Q: The target is methylaspartate mutase subunit S from Fusobacterium.

Target sequence: MQSQQYKILIGVIGEDIHETGNKIIAQILEHDGFEVINLGIQASPSSFVKYSKQENVTAIIVSSLYGRGKEDCKHLMKLFQEDSLFHPPIYLGGYLASPDENWKEVEDFYLKLGFTRVYKPGTPIEKTIADLREDLMIPCEVF

Starting minibinder: GIEEGMEFLEYALFNKLSPKYFILIIEYVRKQISRKDFVEVAKEFLEEYGDDMSDEIRQIVKDYIEKYQ

Here is the predicted structure of the unmutated complex.
Amino acid sequence: MQSQQYKILIGVIGEDIHETGNKIIAQILEHDGFEVINLGIQASPSSFVKYSKQENVTAIIVSSLYGRGKEDCKHLMKLFQEDSLFHPPIYLGGYLASPDENWKEVEDFYLKLGFTRVYKPGTPIEKTIADLREDLMIPCEVF
Amino acid sequence: GIEEGMEFLEYALFNKLSPKYFILIIEYVRKQISRKDFVEVAKEFLEEYGDDMSDEIRQIVKDYIEKYQ
């Protein structure tokens, strides 16, 4: 049977111009057999909602900057709530907290917004991919 | 370019990608720039960050340098 091609929407929310991490995330996802819909850098909250619906994506991976991430992510999740449609699982990573911040408090803030999982800065994307496969019951690659 | 190649390798190292994905990224860099520029990038990366690498990652970098120099 032909394996199902799962669509993952990715992007960097807000005002970041640094492309390297987003490009590497896309390369890894494609290597692992996912179809990637890539919003690139400086992706607006509305673009995540628009393209998740347009492409009927399986999951969303949002990367965020420190500083404005809380406002941008609040806006994103408000737009999903206002749309009244079911949204796919949404995973949040990036520079979400400085070393001086209590990670549990930052994590709880984002989880209360409705994100499926939230990742401490420096967490390898492999962790997100493994969690995504588990949450969506997608078989792991056989070695 | 050389600077972009270095950024990709730095990301892969400091975000602790497993050897499987590190190979994916270094091979991507190798394909994106000339053979000469790649060897320069890989040697500079090894010289600057060799002590931050695991033994396996360091050996992967050394193997790529040896293959393409």

A: All structures and binding outcomes discussed here are computed predictions, not measurements.

Q: What do K20Q and Y21F, in the binder's second helix, do in the first step?

A: They are predicted to impair binding severely. Binder K20 originally rests against target F143, while Y21 contacts target I28, D32 and E126 and hydrogen-bonds to D32. Phenylalanine lacks the hydroxyl for that bond, a plausible cost, but the variant cannot be placed reliably on the target. The starting sequence remains the working design.

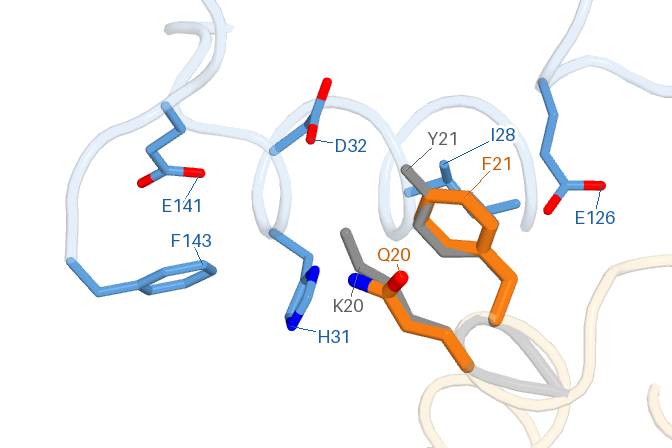
Y21F and K20Q are shown near target I28, D32, E126 and F143, with old side chains gray, new ones orange and target residues blue. The close-ups each come from a single predicted structure, whose polar contacts are dashed; the text counts only contacts that most of the models share.

Q: How about S18P, I25T and F45V?

A: This variant scores below the working design. Binder S18, in a loop, hydrogen-bonds to target E126 through both backbone and side chain. Proline has neither an amide hydrogen nor a hydroxyl, and merely leans on E126. Binder T25 only grazes target I24, and binder E4 loses its salt bridge to target K23. Position 45, in the third helix, has no lasting target contact.

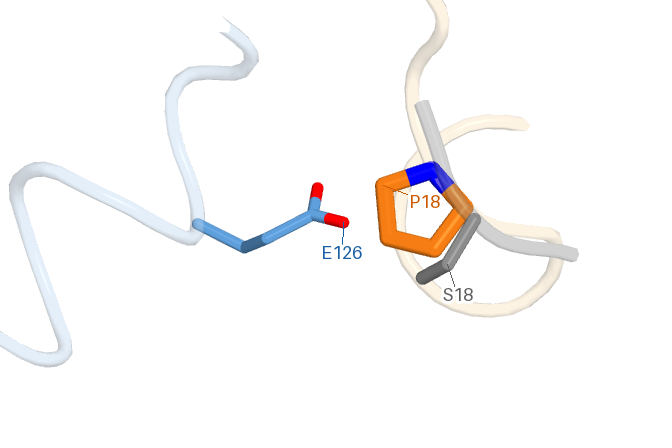
S18P is shown beside target E126.

Q: And S18H with Y21K?

A: The predicted effect is strongly negative. No dependable bound arrangement emerges, so the new contacts are unknown. Giving up both the serine that bonds to target E126 and the tyrosine that spans target I28 and D32 probably removes too much support.

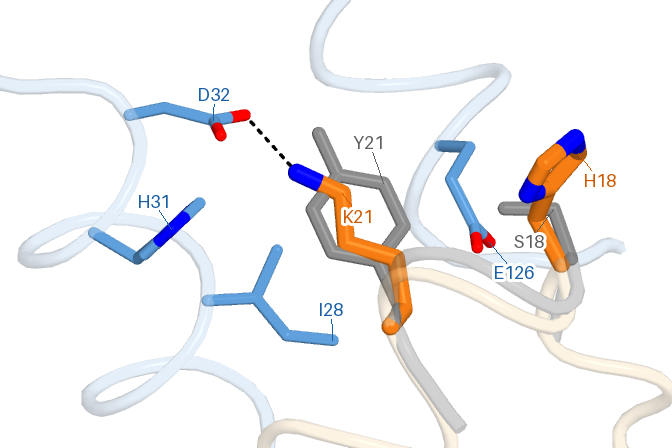
Y21K and S18H appear with target I28, H31, D32 and E126.

Q: What happens with Y11W and K16V?

A: The pair is predicted to improve binding and enters the working design. In the first helix, W11 keeps tyrosine's contacts with target T20, G21 and I24 and also reaches target I25. Glycine has no side chain, which may leave room for the broader ring. Binder position 16, in the loop, only brushes the target either way. Nearby, binder N15 gains a backbone hydrogen bond with target I125, and binder L17 trades target I28 for P124 and a backbone bond to E126. Either replacement could contribute.

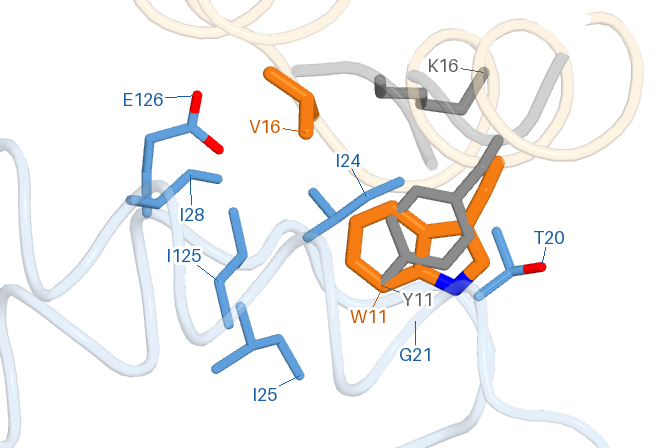
Y11W and K16V are drawn with target T20, G21, I24, I25, I28, I125 and E126.

Q: What about L24V and K31S, both in the second helix?

A: They come out level in the prediction and are not kept. Binder V24 retains leucine's contacts with target I28 and H31 and adds Q27, so a smaller hydrophobic group seems sufficient. Meanwhile, W11 loses target I25, and binder E4 approaches the similarly charged target E19. Binder position 31 stays out of steady contact.

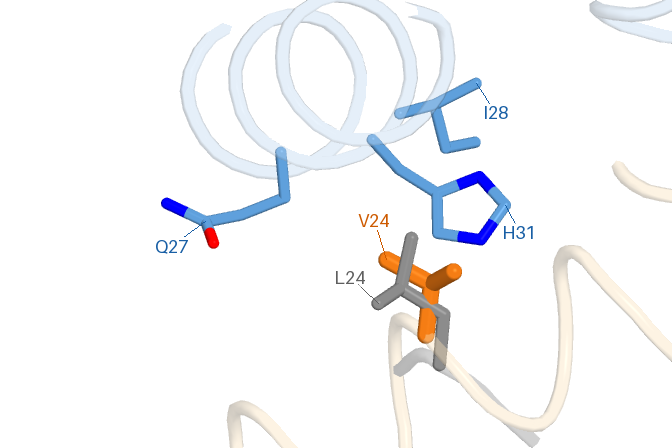
L24V is shown with target Q27, I28 and H31.

Q: How do N15M and Y28H fare?

A: Their predicted effect is neutral, so the working design stands. At the end of the first helix, M15 packs against target I24 and I25, but the backbone bond to target I125 disappears and W11 loses those same two isoleucines. Methionine may simply redistribute the packing. In the second helix, binder H28 meets target Q27 as tyrosine does.

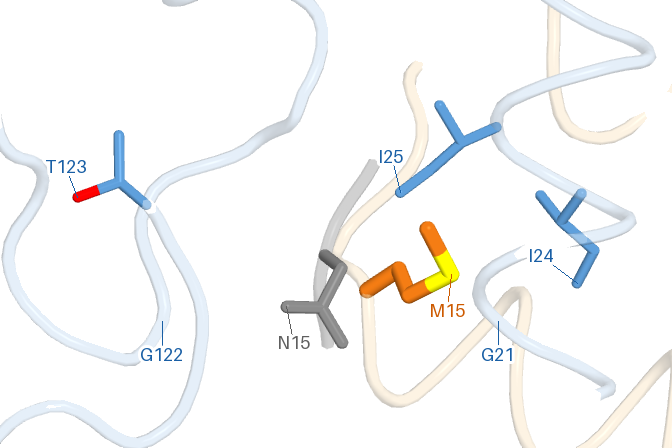
N15M appears among target G21, I24, I25, G122 and T123.

Q: What comes of V16K with Y28L?

A: It scores about even with the working design and is set aside. Binder L28 still contacts target Q27, and the restored K16 skims target P124 and E126. The contacts from W11 to target I25, N15 to target I125 and L17 to target P124 vanish, while L17 regains target I28. The loop apparently has more than one workable fit.

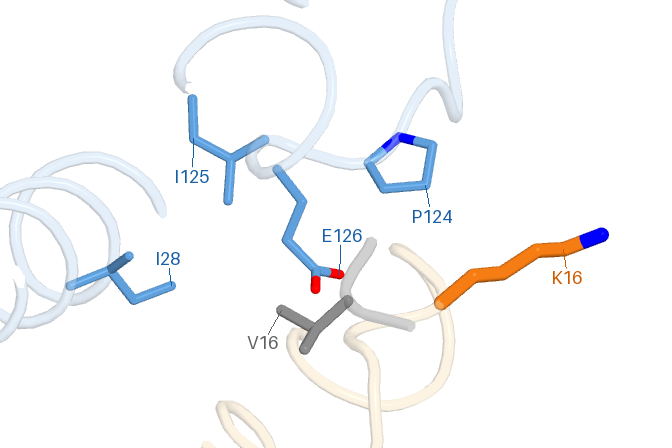
V16K is drawn near target I28, P124, I125 and E126.

Q: And W11M with S18T?

A: That step comes out behind in the prediction. M11 holds target T20 and I24 but loses G21 and I25, suggesting that a flexible chain covers this patch less well than a flat ring. T18 preserves both hydrogen bonds to target E126 and adds packing, although binder Y21 loses target I129. Methionine looks the likelier cost.

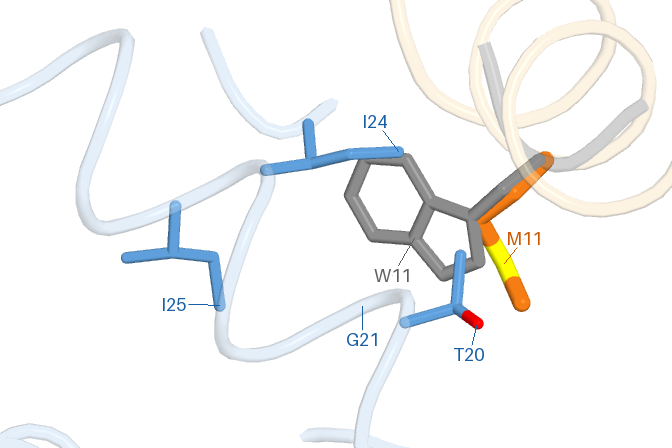
W11M is shown against target T20, G21, I24 and I25.

Q: What do E7Y, W11L and S18Y do together?

A: They score far below the working design. Of tryptophan's partners, L11 keeps only target T20. In the first helix, Y7 replaces glutamate's hydrogen bond to T20 with packing. Y18 retains the backbone bond to target E126 but loses the side-chain one. Reduced hydrophobic coverage and lost polar contacts may compound each other.

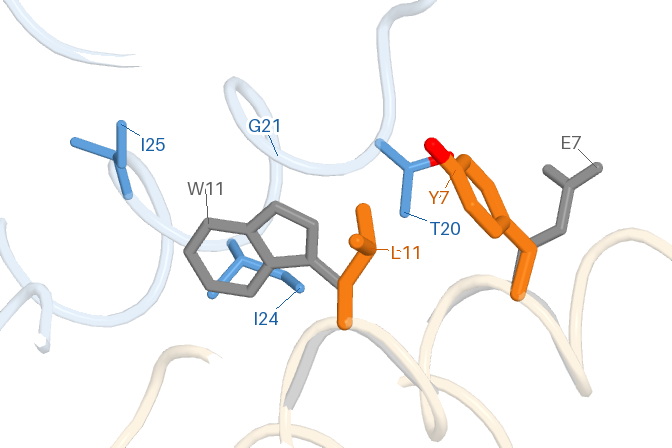
W11L and E7Y appear with target T20, G21, I24 and I25.

Q: How does V16K do alongside D52Q?

A: The predicted effect is negative. K16 only brushes target E126, and position 52, in the third helix, has no persistent target contact before or after. W11, N15 and L17 shift as they do in the neutral step pairing V16K with Y28L, so the contacts do not explain the difference.

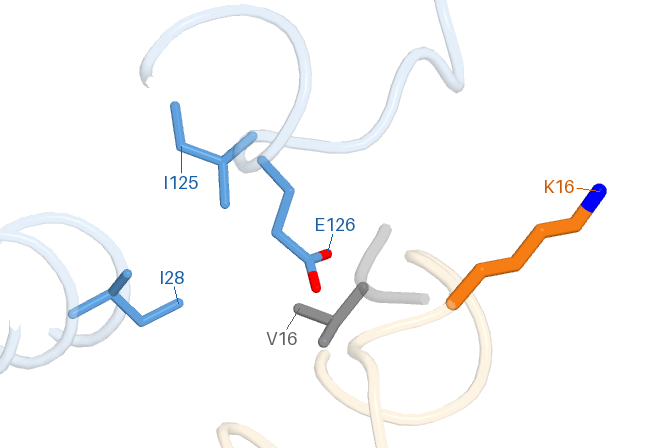
V16K is shown with target I28, I125 and E126.

Q: What about E7K, F8W and S18M?

A: These replacements are predicted to impair binding. In the first helix, W8 adds target Q27 to phenylalanine's contacts with T20, K23 and I24. However, K7 loses the hydrogen bond to target T20, M18 cannot make serine's side-chain bond to target E126, and binder Y21 loses target I129. The extra ring surface apparently does not compensate.

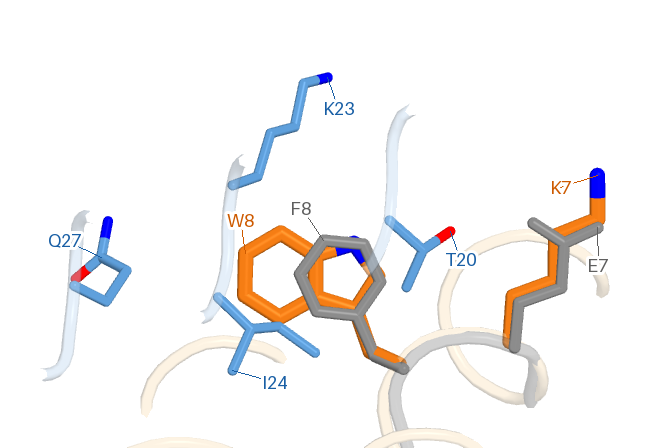
F8W and E7K are drawn beside target T20, K23, I24 and Q27.

Q: And S18P paired with Y28L?

A: This pair comes out behind the working design in the prediction. Proline again removes both hydrogen bonds from position 18 to target E126, and binder N15 loses its bond to target I125. Binder L28 keeps target Q27 and is tolerated in an earlier step, which points toward proline as the problem.

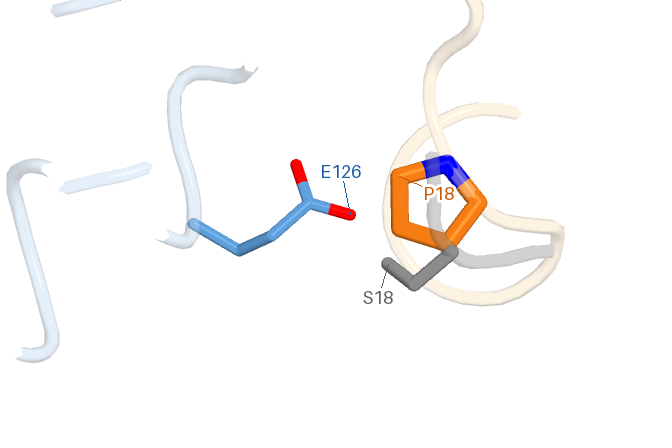
S18P appears next to target E126.

Q: What is the effect of F14Y and L24Y?

A: It is negative in the prediction. Binder Y24 keeps target I28 and H31 and adds a hydrogen bond to D32, which also gains a salt bridge from binder K20. Position 14, in the first helix, loses only a faint touch on target G122. These contacts leave the decline unexplained, and show that added polar bonds need not improve a design.

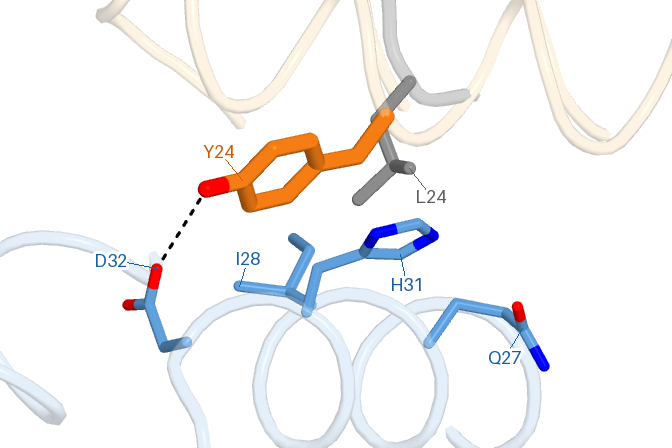
L24Y is shown among target Q27, I28, H31 and D32.

Q: How do L24V, I25T and M53F fare?

A: They score above the working design, and all are carried forward. Binder V24 again adds target Q27, and the smaller T25 maintains contact with target I24. Binder Y21 now reaches target I125 and binder Y28 reaches target I24, though E7 loses its bond to target T20. Shorter side chains may let the second helix settle more snugly. Still, L24V and I25T each appear earlier without a gain, and F53, in a loop with no steady target contact, could act through the fold.

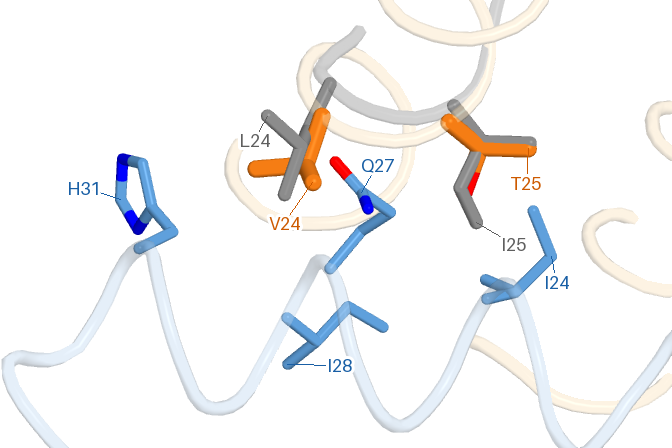
L24V and I25T are drawn with target I24, Q27, I28 and H31.

Q: What about F8W with K31S?

A: Predicted binding is essentially unchanged, and neither is adopted. W8 contacts target T20 and I24 but gives up K23, which binder Y28 picks up. Binder position 31 again makes no regular contact. The larger ring seems acceptable at position 8 without offering an advantage.

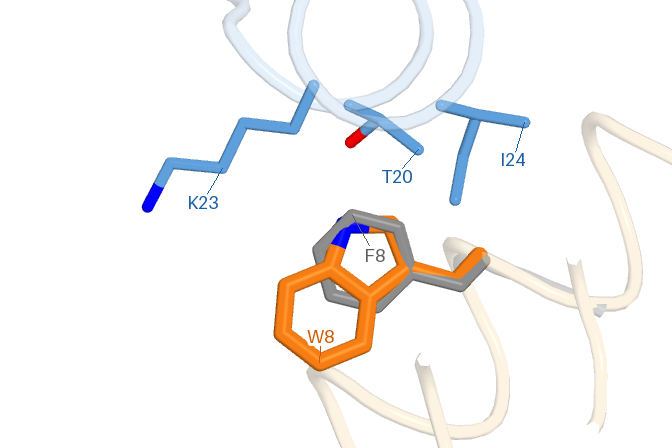
F8W appears beside target T20, K23 and I24.

Q: And F8L with W11Y?

A: That combination scores below the working design. L8 loses target K23, and Y11 loses target I25. Binder Y21 and Y28 also let go of target I125 and I24, respectively, although E4 recovers its salt bridge to target K23. Shrinking both neighboring side chains probably leaves this surface less well covered.

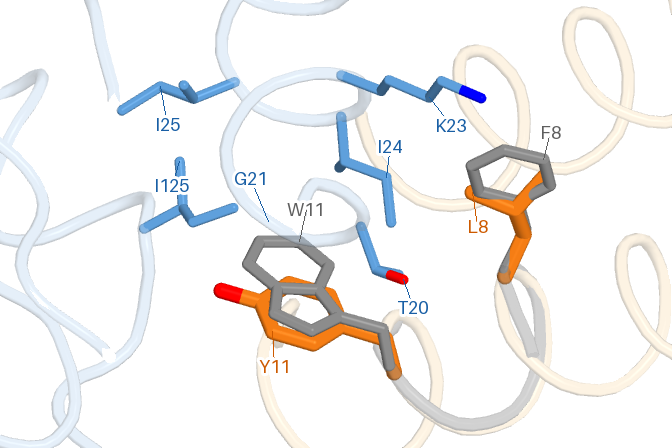
W11Y and F8L are shown with target T20, G21, K23, I24 and I25.

Q: What do S18T and K20E do?

A: They come out ahead in the prediction and join the working design. Like the serine it replaces, T18 packs against target E126 and bonds to it through backbone and hydroxyl. Binder E20 keeps lysine's contact with target H31 and adds a hydrogen bond to it, despite lying near the negative charge of target D32. Binder Y28 also gains target K23. The new bond may outweigh the repulsion, but threonine's share cannot be separated.

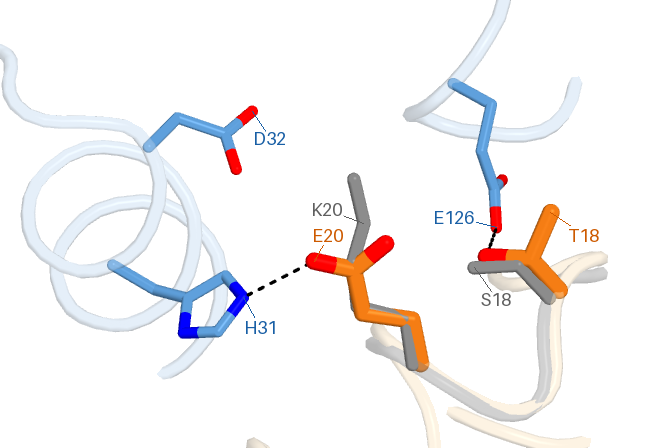
S18T and K20E are drawn near target H31, D32 and E126.

Q: How about F8Y, W11Y and Y21I?

A: They are predicted to impair binding greatly. Y8 keeps phenylalanine's contacts, and Y11 exchanges target I25 for I125. Binder I21 retains only target I28 and E126, losing I125, I129 and the hydrogen-bond partner D32. That loss is the likeliest cause, since isoleucine has neither tyrosine's reach nor its hydroxyl.

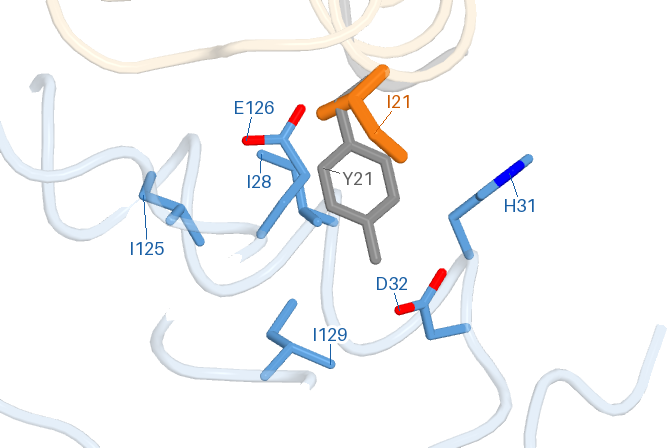
Y21I appears with target I28, D32, I125, E126 and I129.

Q: Which design comes out best overall?

A: The one carrying Y11W, K16V, S18T, K20E, L24V, I25T and M53F. It scores far above the start, and its interface is modelled with confidence.

Its sequence is: GIEEGMEFLEWALFNVLTPEYFIVTIEYVRKQISRKDFVEVAKEFLEEYGDDFSDEIRQIVKDYIEKYQ

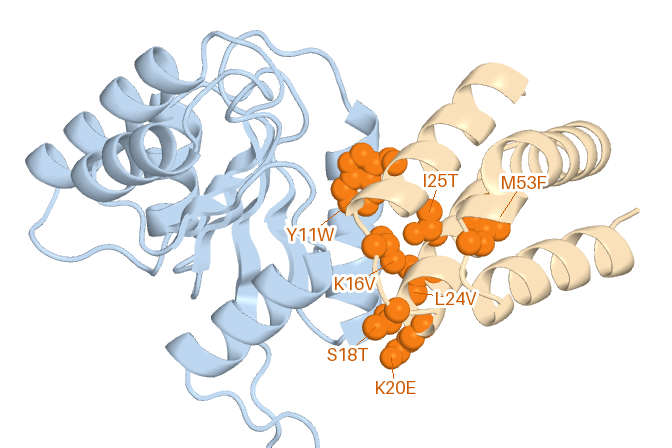
The whole final complex shows the target in pale blue and the binder in pale orange, with side chains that differ from the start as orange spheres.

Q: What does this target want from a binder?

A: The predictions favor aromatic rings on the first helix: phenylalanine at position 8 over target T20, K23 and I24, and tryptophan at 11 across target G21, I24 and I25. They favor backbone bonds from binder N15 and L17 to target I125 and E126, with serine or threonine at 18 holding E126 through both backbone and hydroxyl.

On the second helix, the preferred design has tyrosine at 21, bridging target I28, I125 and I129 while bonding to D32. Around it sit glutamate at 20 against target H31, compact residues at 24 and 25, and tyrosine at the more tolerant position 28.

The predictions argue against replacing binder Y21, putting a nonaromatic residue at 11, or using proline or a bulky side chain at 18. Because the replacements come in groups, each of these preferences is an inference from the pattern across steps.